# Redesigning a minibinder against a Naasia DUF2017 family protein

The target is a DUF2017 family protein from Naasia.

Target sequence: MTGFARVGPVLERHFDGQERALLRRLCEELAELMESAGDPAEVVPGDRVVARLLPDPYPDDAAASTEFQGFVRSRLAEDKAGTVRALAHDLSSGDADVGVLVRLDEQRIEVWLRGLTDLRLALFERAEEEWDRSQRRSLEQLLDWLGWLLSDLLDQLDG

Starting binder sequence: MSKKEKAKKIIKEAQKQDNPYKYFIELAKKYYGLDKDEEEKIFLANFLKLLNPIMYLDKSDDPNDKRVAKYYKKKLEKELEKL

Predicted complex (target, then binder):
Amino acid sequence: MTGFARVGPVLERHFDGQERALLRRLCEELAELMESAGDPAEVVPGDRVVARLLPDPYPDDAAASTEFQGFVRSRLAEDKAGTVRALAHDLSSGDADVGVLVRLDEQRIEVWLRGLTDLRLALFERAEEEWDRSQRRSLEQLLDWLGWLLSDLLDQLDG
Amino acid sequence: MSKKEKAKKIIKEAQKQDNPYKYFIELAKKYYGLDKDEEEKIFLANFLKLLNPIMYLDKSDDPNDKRVAKYYKKKLEKELEKL
């Protein structure tokens, strides 16, 4: 696997068509889930990813729970959706090429770290829910790839 | 005790709680004297955003997850130092 390379003040990595499409799809799906879960007009049954990324600090206190959800939940959901949509945008190009060269400055590295972290947390829950061993193994391989990308980015921050 | 050492102690204590999210929210309200307005909402969301990966990744068997958790612990320490 080829990691990010430093080119002056930015990091660069080529994402082939398969990597690009997969990561964009994960980002867009998580963004849609966060937007739906943060919408106060929506009544959504518990989802394990939602519970992990938008935790309720007051599960045993209905009044406090309602107050917290009306106060903080939509803001947290908006922030998480925006982060992964920004990541997906970095993978979106009008180029006819099937891949993309991603270039990240310091601020974009932070976006990627947060977005990849939330994607891993979401995939942990989806893998835990998966009963089919073949599908679970595929999710675990994806978790490993995202973990490797995160580690590679952290190495560049340490210099 | 320095602000950095105090912040590290707060994070360590929070990780011992049955409900670390509740612990941090109540602590933030106490230290910052927050009332229910837009500034408090933004502040709490920022803390929860940093705490979230720490809660799950610090206990992982994967060394890369532990590195990510450490990164977020440093970010959270900086936010707590602004007290």

Nothing here is measured in a lab: every structure is predicted, and each effect is judged from a model's assessment of the interface.

## Lys49 to Asp and Asn64 to Leu

Computed binding goes up sharply with these replacements. On binder helix 3, Lys49 pairs with target Asp79 but sits near the positive target Arg114. Asp49 instead forms salt bridges with target Lys80 and Arg114, although target Asp118 is close. On helix 4, Leu64 trades a hydrogen bond to target Ser151 for broader packing against target Gly147, Leu150 and Ser151. Charge matching, nonpolar contact or both may explain the gain. This variant becomes the parent sequence.

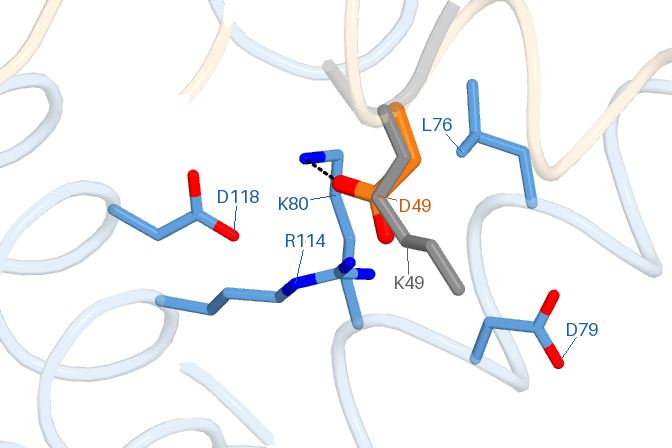
Lys49 to Asp, with the old side chain gray, the new one orange, and target Leu76, Asp79, Lys80, Arg114 and Asp118 blue. In every panel, a dashed line is a polar contact in that particular model; the description keeps to bonds found in a majority of the models.

## Lys22 to Glu, Ile25 to Met and Lys29 to Arg

These helix 2 replacements leave computed binding about the same. Met25 touches target Pro57 and Phe68 as isoleucine does, Glu22 keeps target Tyr58 but loses Pro57, and Arg29 adds a salt bridge to target Glu67. The new charge pair comes with no net benefit, and the parent sequence stays.

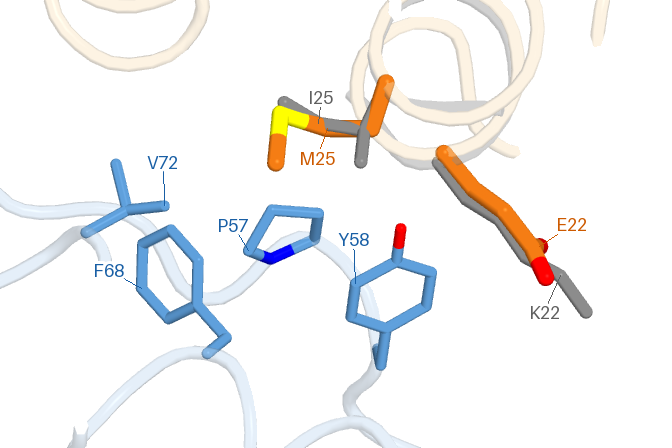
Ile25 to Met and Lys22 to Glu beside target Pro57, Tyr58 and Phe68.

## Lys41 to Ser, Leu48 to Val and Asn52 to Tyr

By the model, this helix 3 variant is far less likely to bind, and it is dropped. The shorter Ser41 and Val48 lose target Arg75 and Phe68, respectively. Tyr52 gives up asparagine's hydrogen bond to the backbone of target Arg52 and bonds to target Lys80 and Asp118 instead. Its new contacts apparently cannot offset the losses.

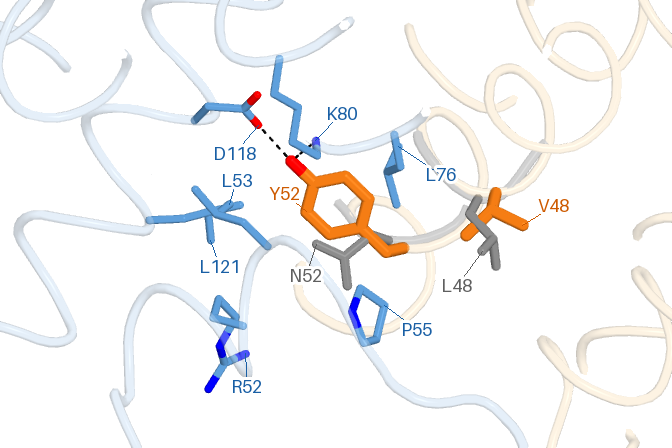
Asn52 to Tyr and Leu48 to Val among target Arg52, Leu76, Lys80 and Asp118.

## Ile25 to Phe and Glu26 to Tyr

Computed binding goes down, so neither replacement is kept. The bulkier Phe25 leaves target Pro57 for Tyr58 and Phe71, while still touching Phe68. Tyr26 loses glutamate's hydrogen bond to target Tyr58 and finds no lasting partner. Either change could be responsible.

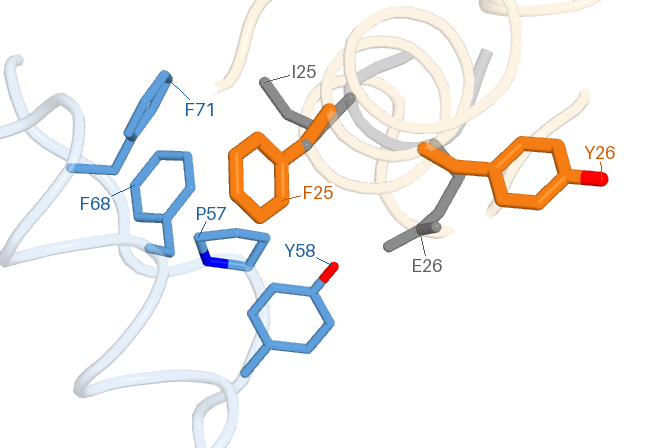
Ile25 to Phe and Glu26 to Tyr near target Pro57, Tyr58, Phe68 and Phe71.

## Tyr56 to Phe and Ser60 to Arg

The model finds this variant about as likely to bind as the parent sequence, which stays. Phe56, on helix 3, keeps target Arg52 and adds Leu121 and Phe124. In the following loop, Arg60 also reaches target Phe124, where serine has no regular partner. A wider footprint need not improve the prediction.

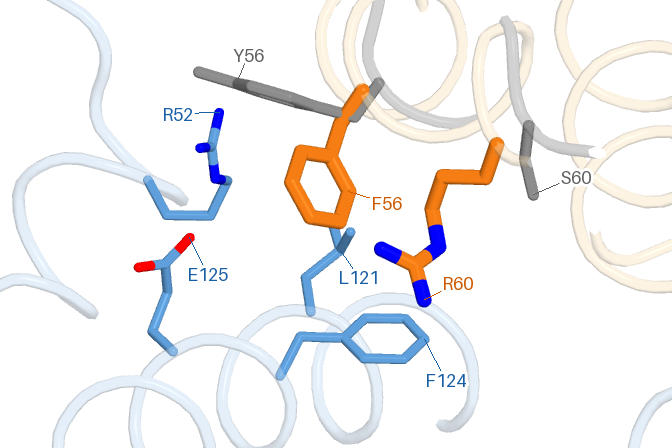
Tyr56 to Phe and Ser60 to Arg with target Arg52, Leu121 and Phe124.

## Glu40 to Gly, Leu64 to Asn and Arg67 to Lys

Computed binding holds level, and the variant is set aside. Gly40, on helix 3, loses target Phe71. Asn64 regains its hydrogen bond to target Ser151 at the cost of leucine's wider packing. On helix 4, Lys67 keeps the salt bridge to target Asp155 but not Asp158. New contacts elsewhere, including binder Asp62 with target Arg120, may compensate.

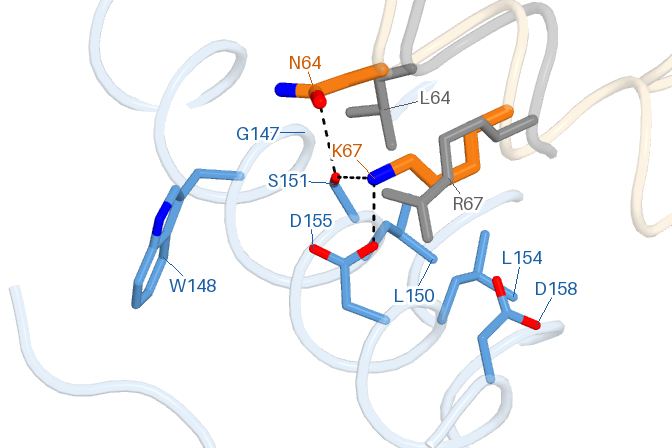
Arg67 to Lys and Leu64 to Asn facing target Leu150, Ser151, Asp155 and Asp158.

## Ile42 to Gln, Asp49 to Ala and Arg67 to Val

Together these lower computed binding and are not carried forward. Gln42, on helix 3, adds hydrogen bonds to target Arg75 and Asp79. However, Ala49 cannot pair with target Lys80 and Arg114, nor Val67 with target Asp155 and Asp158. Removing complementary charges at two sites is a plausible cause.

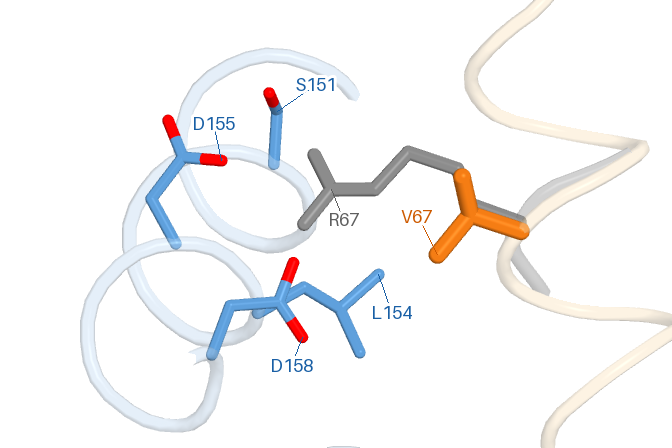
Arg67 to Val beside target Leu154, Asp155 and Asp158.

## Tyr56 to Phe and Arg67 to Lys

Computed binding is essentially unchanged, and the parent sequence stands. Phe56 lies against target Arg52 as tyrosine does, so the hydroxyl seems dispensable. Lys67 loses target Leu154 and Asp158 but pairs with Asp155 and hydrogen-bonds to Ser151, suggesting that either positive side chain can serve.

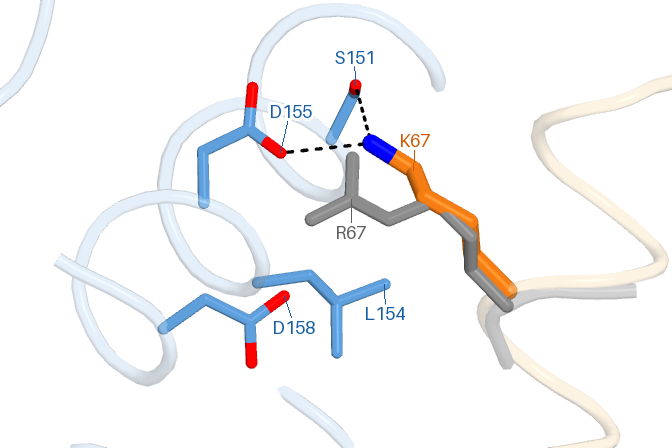
Arg67 to Lys with target Ser151, Leu154, Asp155 and Asp158.

## Asp49 to Gln, Leu57 to Ile and Lys75 to Val

This variant is less likely to bind, by the model, and is discarded. Neutral Gln49 still touches target Leu76 but forms no salt bridges, and Val75, on helix 4, loses lysine's pairing with target Glu110. Binder position 57, on helix 3, only grazes the target either way, so the lost charges are the likelier explanation.

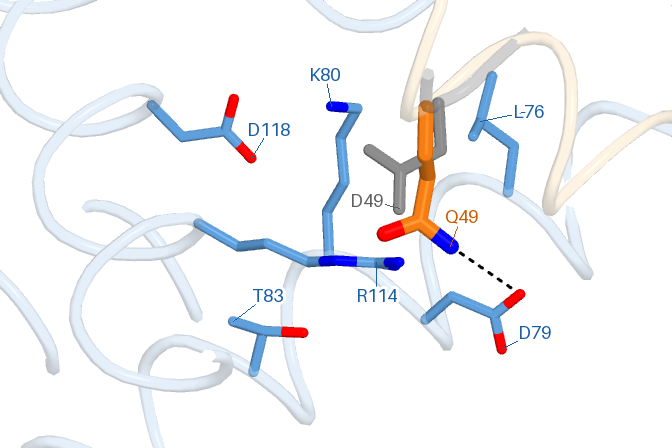
Asp49 to Gln near target Leu76, Lys80 and Arg114.

## Leu48 to Ile and Leu64 to Asn

Computed binding falls, and both leucines stay. Ile48, which branches closer to the backbone, keeps target Leu76 but exchanges Phe68 for Pro55. Asn64 loses target Gly147 and Leu150. Because Asn64 also appears in an earlier neutral variant, the cost may lie at binder position 48 or depend on the combination.

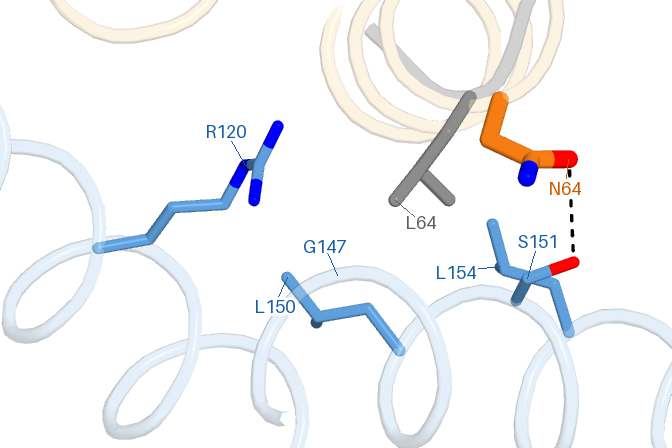
Leu64 to Asn opposite target Gly147, Leu150 and Ser151.

## Ala45 to Glu, Val68 to Gly and Lys75 to Arg

Here computed binding goes down steeply, and nothing is kept. On helix 3, the small Ala45 fits against target Arg75 and Leu76; glutamate pairs with Arg75 but approaches the negative target Asp79. Gly68 removes helix 4's packing against target Thr117 and Leu150, and glycine tends to destabilize helices. Binder Arg75 retains target Glu110 but nears the positive target Arg114. Any of these could contribute.

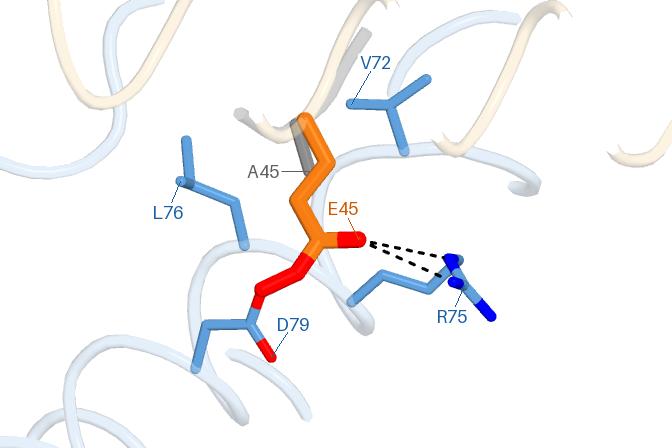
Ala45 to Glu among target Val72, Arg75, Leu76 and Asp79.

## Tyr21 to Ser, Glu26 to Arg and Arg67 to Thr

The model rates this variant less likely to bind, so the parent sequence remains. On helix 2, Ser21 lacks the ring that rests on target Pro55, and Arg26 loses the hydrogen bond to target Tyr58. Thr67 touches target Leu154 but has no charge for Asp155 and Asp158. These losses cannot be weighed separately.

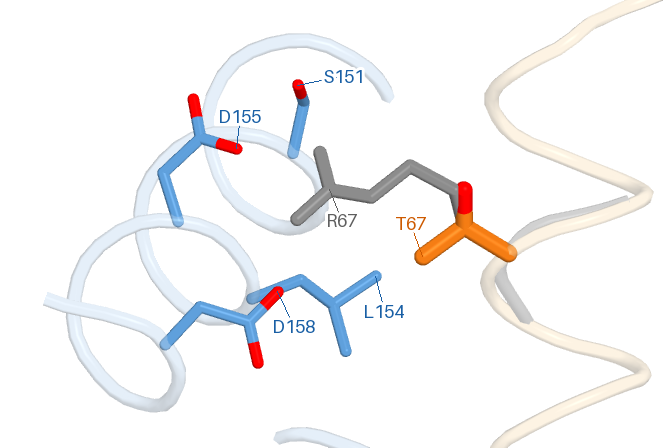
Arg67 to Thr near target Leu154, Asp155 and Asp158.

## Asn46 to Phe and Tyr72 to Phe

Computed binding hardly moves, and the pair is not adopted. On helix 3, Phe46 only brushes the target, much like asparagine. On helix 4, Phe72 preserves tyrosine's contacts with target Arg114 and Thr117, which suggests that the ring matters more than the hydroxyl.

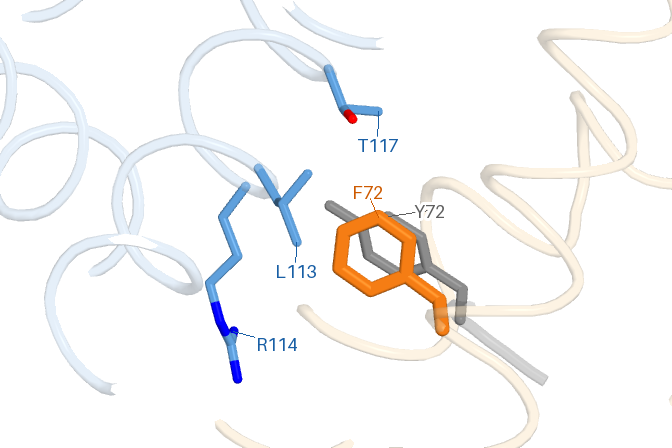
Tyr72 to Phe beside target Leu113, Arg114 and Thr117.

## Glu40 to Arg and Leu64 to Asn

With this pair, computed binding goes down, and the parent sequence is retained. Arg40 loses glutamate's contact with target Phe71, while Asn64 again reaches only target Ser151. Similar losses are tolerated in the Gly40 variant, so these contacts do not fully explain the decline.

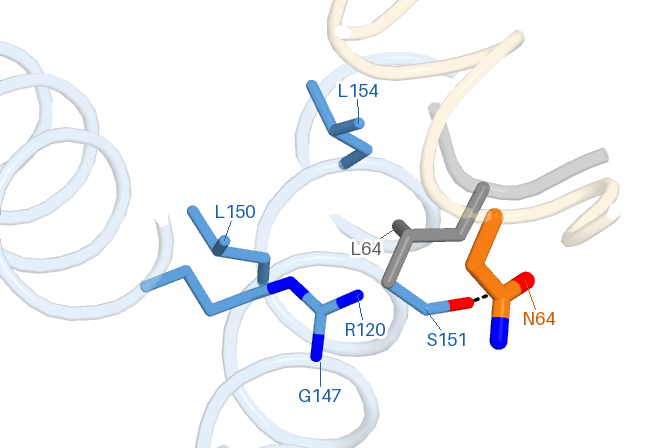
Leu64 to Asn with target Gly147, Leu150, Ser151 and Leu154.

## Asp65 to Asn and Arg67 to Lys

The variant is about equally likely to bind, by the model, and is not taken forward. On helix 4, Asn65 gives up the salt bridge to target Arg120, while Lys67 again pairs with target Asp155. Not every salt bridge appears to be needed.

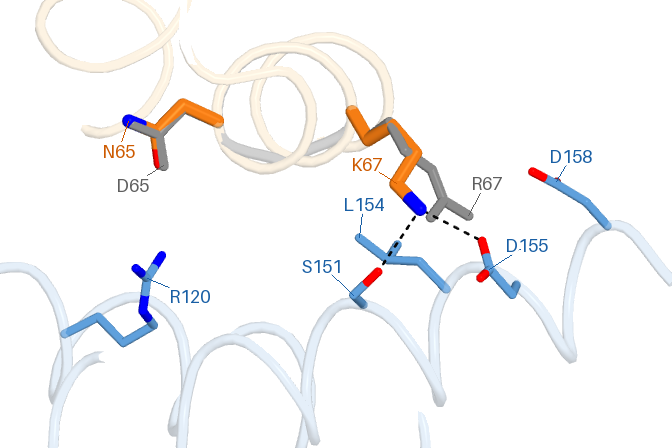
Arg67 to Lys and Asp65 to Asn near target Arg120, Ser151 and Asp155.

## Tyr21 to Phe, Asp49 to Lys and Asn52 to Ser

Computed binding drops, and the variant is left behind. Phe21 keeps target Pro55 and Pro57, and Ser52 keeps the hydrogen bond to the backbone of target Arg52, though it loses Pro55. Lys49 breaks aspartate's salt bridges and puts positive charge beside target Arg114, making it the leading suspect.

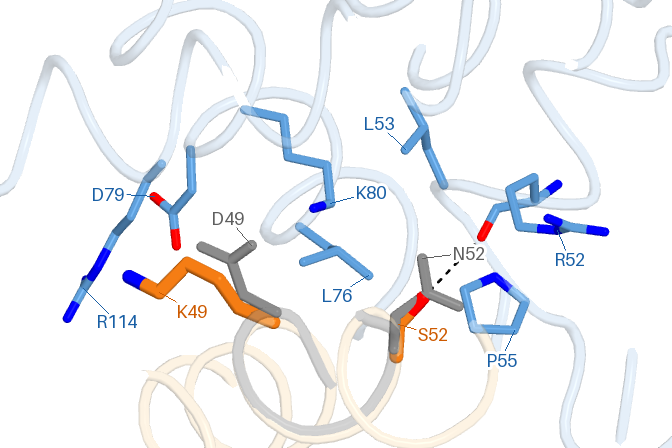
Asp49 to Lys and Asn52 to Ser among target Arg52, Pro55, Lys80 and Arg114.

## Ile25 to Val, Phe43 to Ile and Tyr72 to Phe

Computed binding goes up, and this variant becomes the parent sequence. Val25 keeps target Pro57 and trades Phe68 for Tyr58. Binder position 43, on helix 3, has no consistent target contact before or after, and Phe72 keeps tyrosine's partners. Binder Asn46 and Leu50 newly engage target Arg114, so helix 3 may settle differently, but no single replacement can be credited.

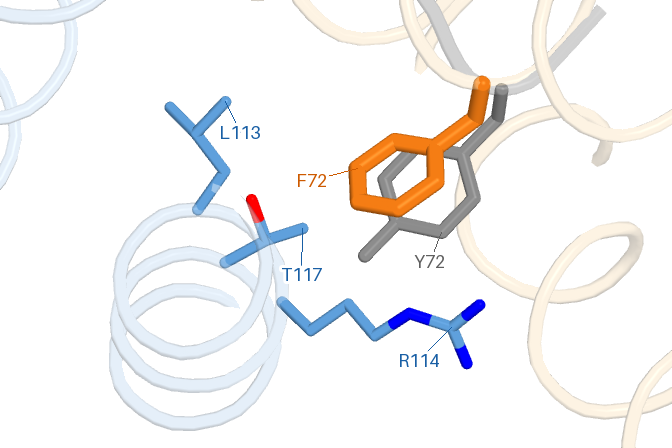
Tyr72 to Phe against target Leu113, Arg114 and Thr117.

## Glu26 to Asp and Lys41 to Arg

Against the new parent sequence, computed binding stays about level, and neither replacement is kept. The shorter Asp26 still hydrogen-bonds to target Tyr58. Where Lys41 touches only target Phe71, arginine also bonds to its backbone and reaches target Val72 and Arg75, without an evident net gain.

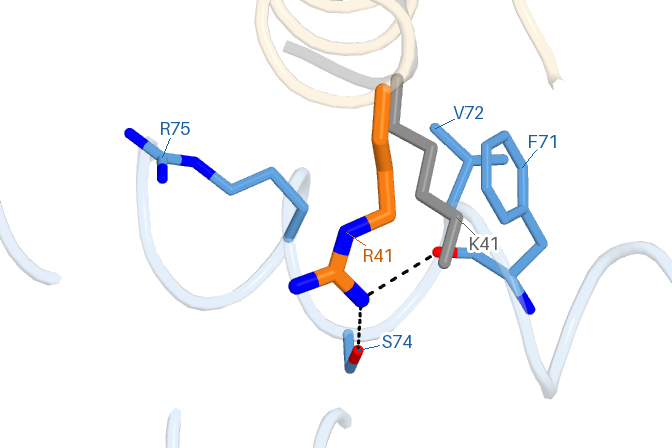
Lys41 to Arg beside target Phe71, Val72 and Arg75.

## The resulting design

The best design carries Ile25 to Val, Phe43 to Ile, Lys49 to Asp, Asn64 to Leu and Tyr72 to Phe. By the model, it is far more likely to bind than the starting binder, and its interface is predicted with confidence.

Final sequence: MSKKEKAKKIIKEAQKQDNPYKYFVELAKKYYGLDKDEEEKIILANFLDLLNPIMYLDKSDDPLDKRVAKYFKKKLEKELEKL

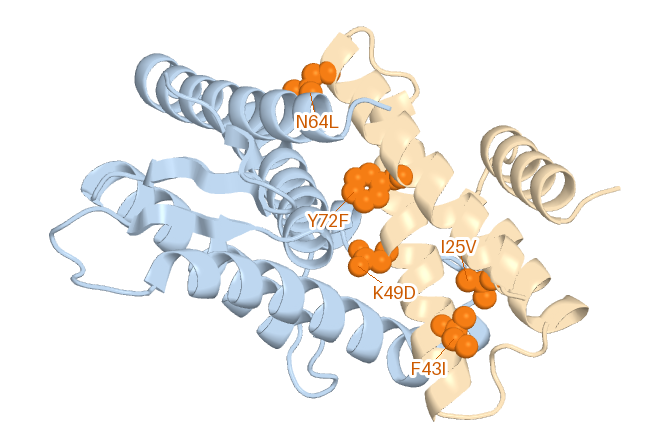
The whole final complex, with the target pale blue, the binder pale orange and the side chains that differ from the start as orange spheres.

## What this target wants from a binder

Since every variant combines replacements, preferences at single positions are inferences. The predictions favor Asp at binder position 49, facing target Lys80 and Arg114; variants with Ala, Gln or Lys there all fare worse. They also favor Arg or Lys at binder position 67, opposite target Asp155, and an acid at 26 to accept a hydrogen bond from target Tyr58. Binder Lys75, paired with target Glu110, seems worth keeping.

Around these charges, the predictions favor well-fitted side chains on the binder: aromatic rings at 21, 56 and 72, a small Ala45, Leu48 against target Phe68, and Val68 against target Thr117. Binder Asn52 supplies a hydrogen bond to the target backbone, and Leu64 suits the surface around target Leu150, although Asn is tolerated there in one combination.

The predictions argue against removing the charges at binder positions 49 and 67, and against combinations that put Glu at 45, a bulky Tyr at 52 or Gly at 68. They favor matched charge and shape over simply adding contacts.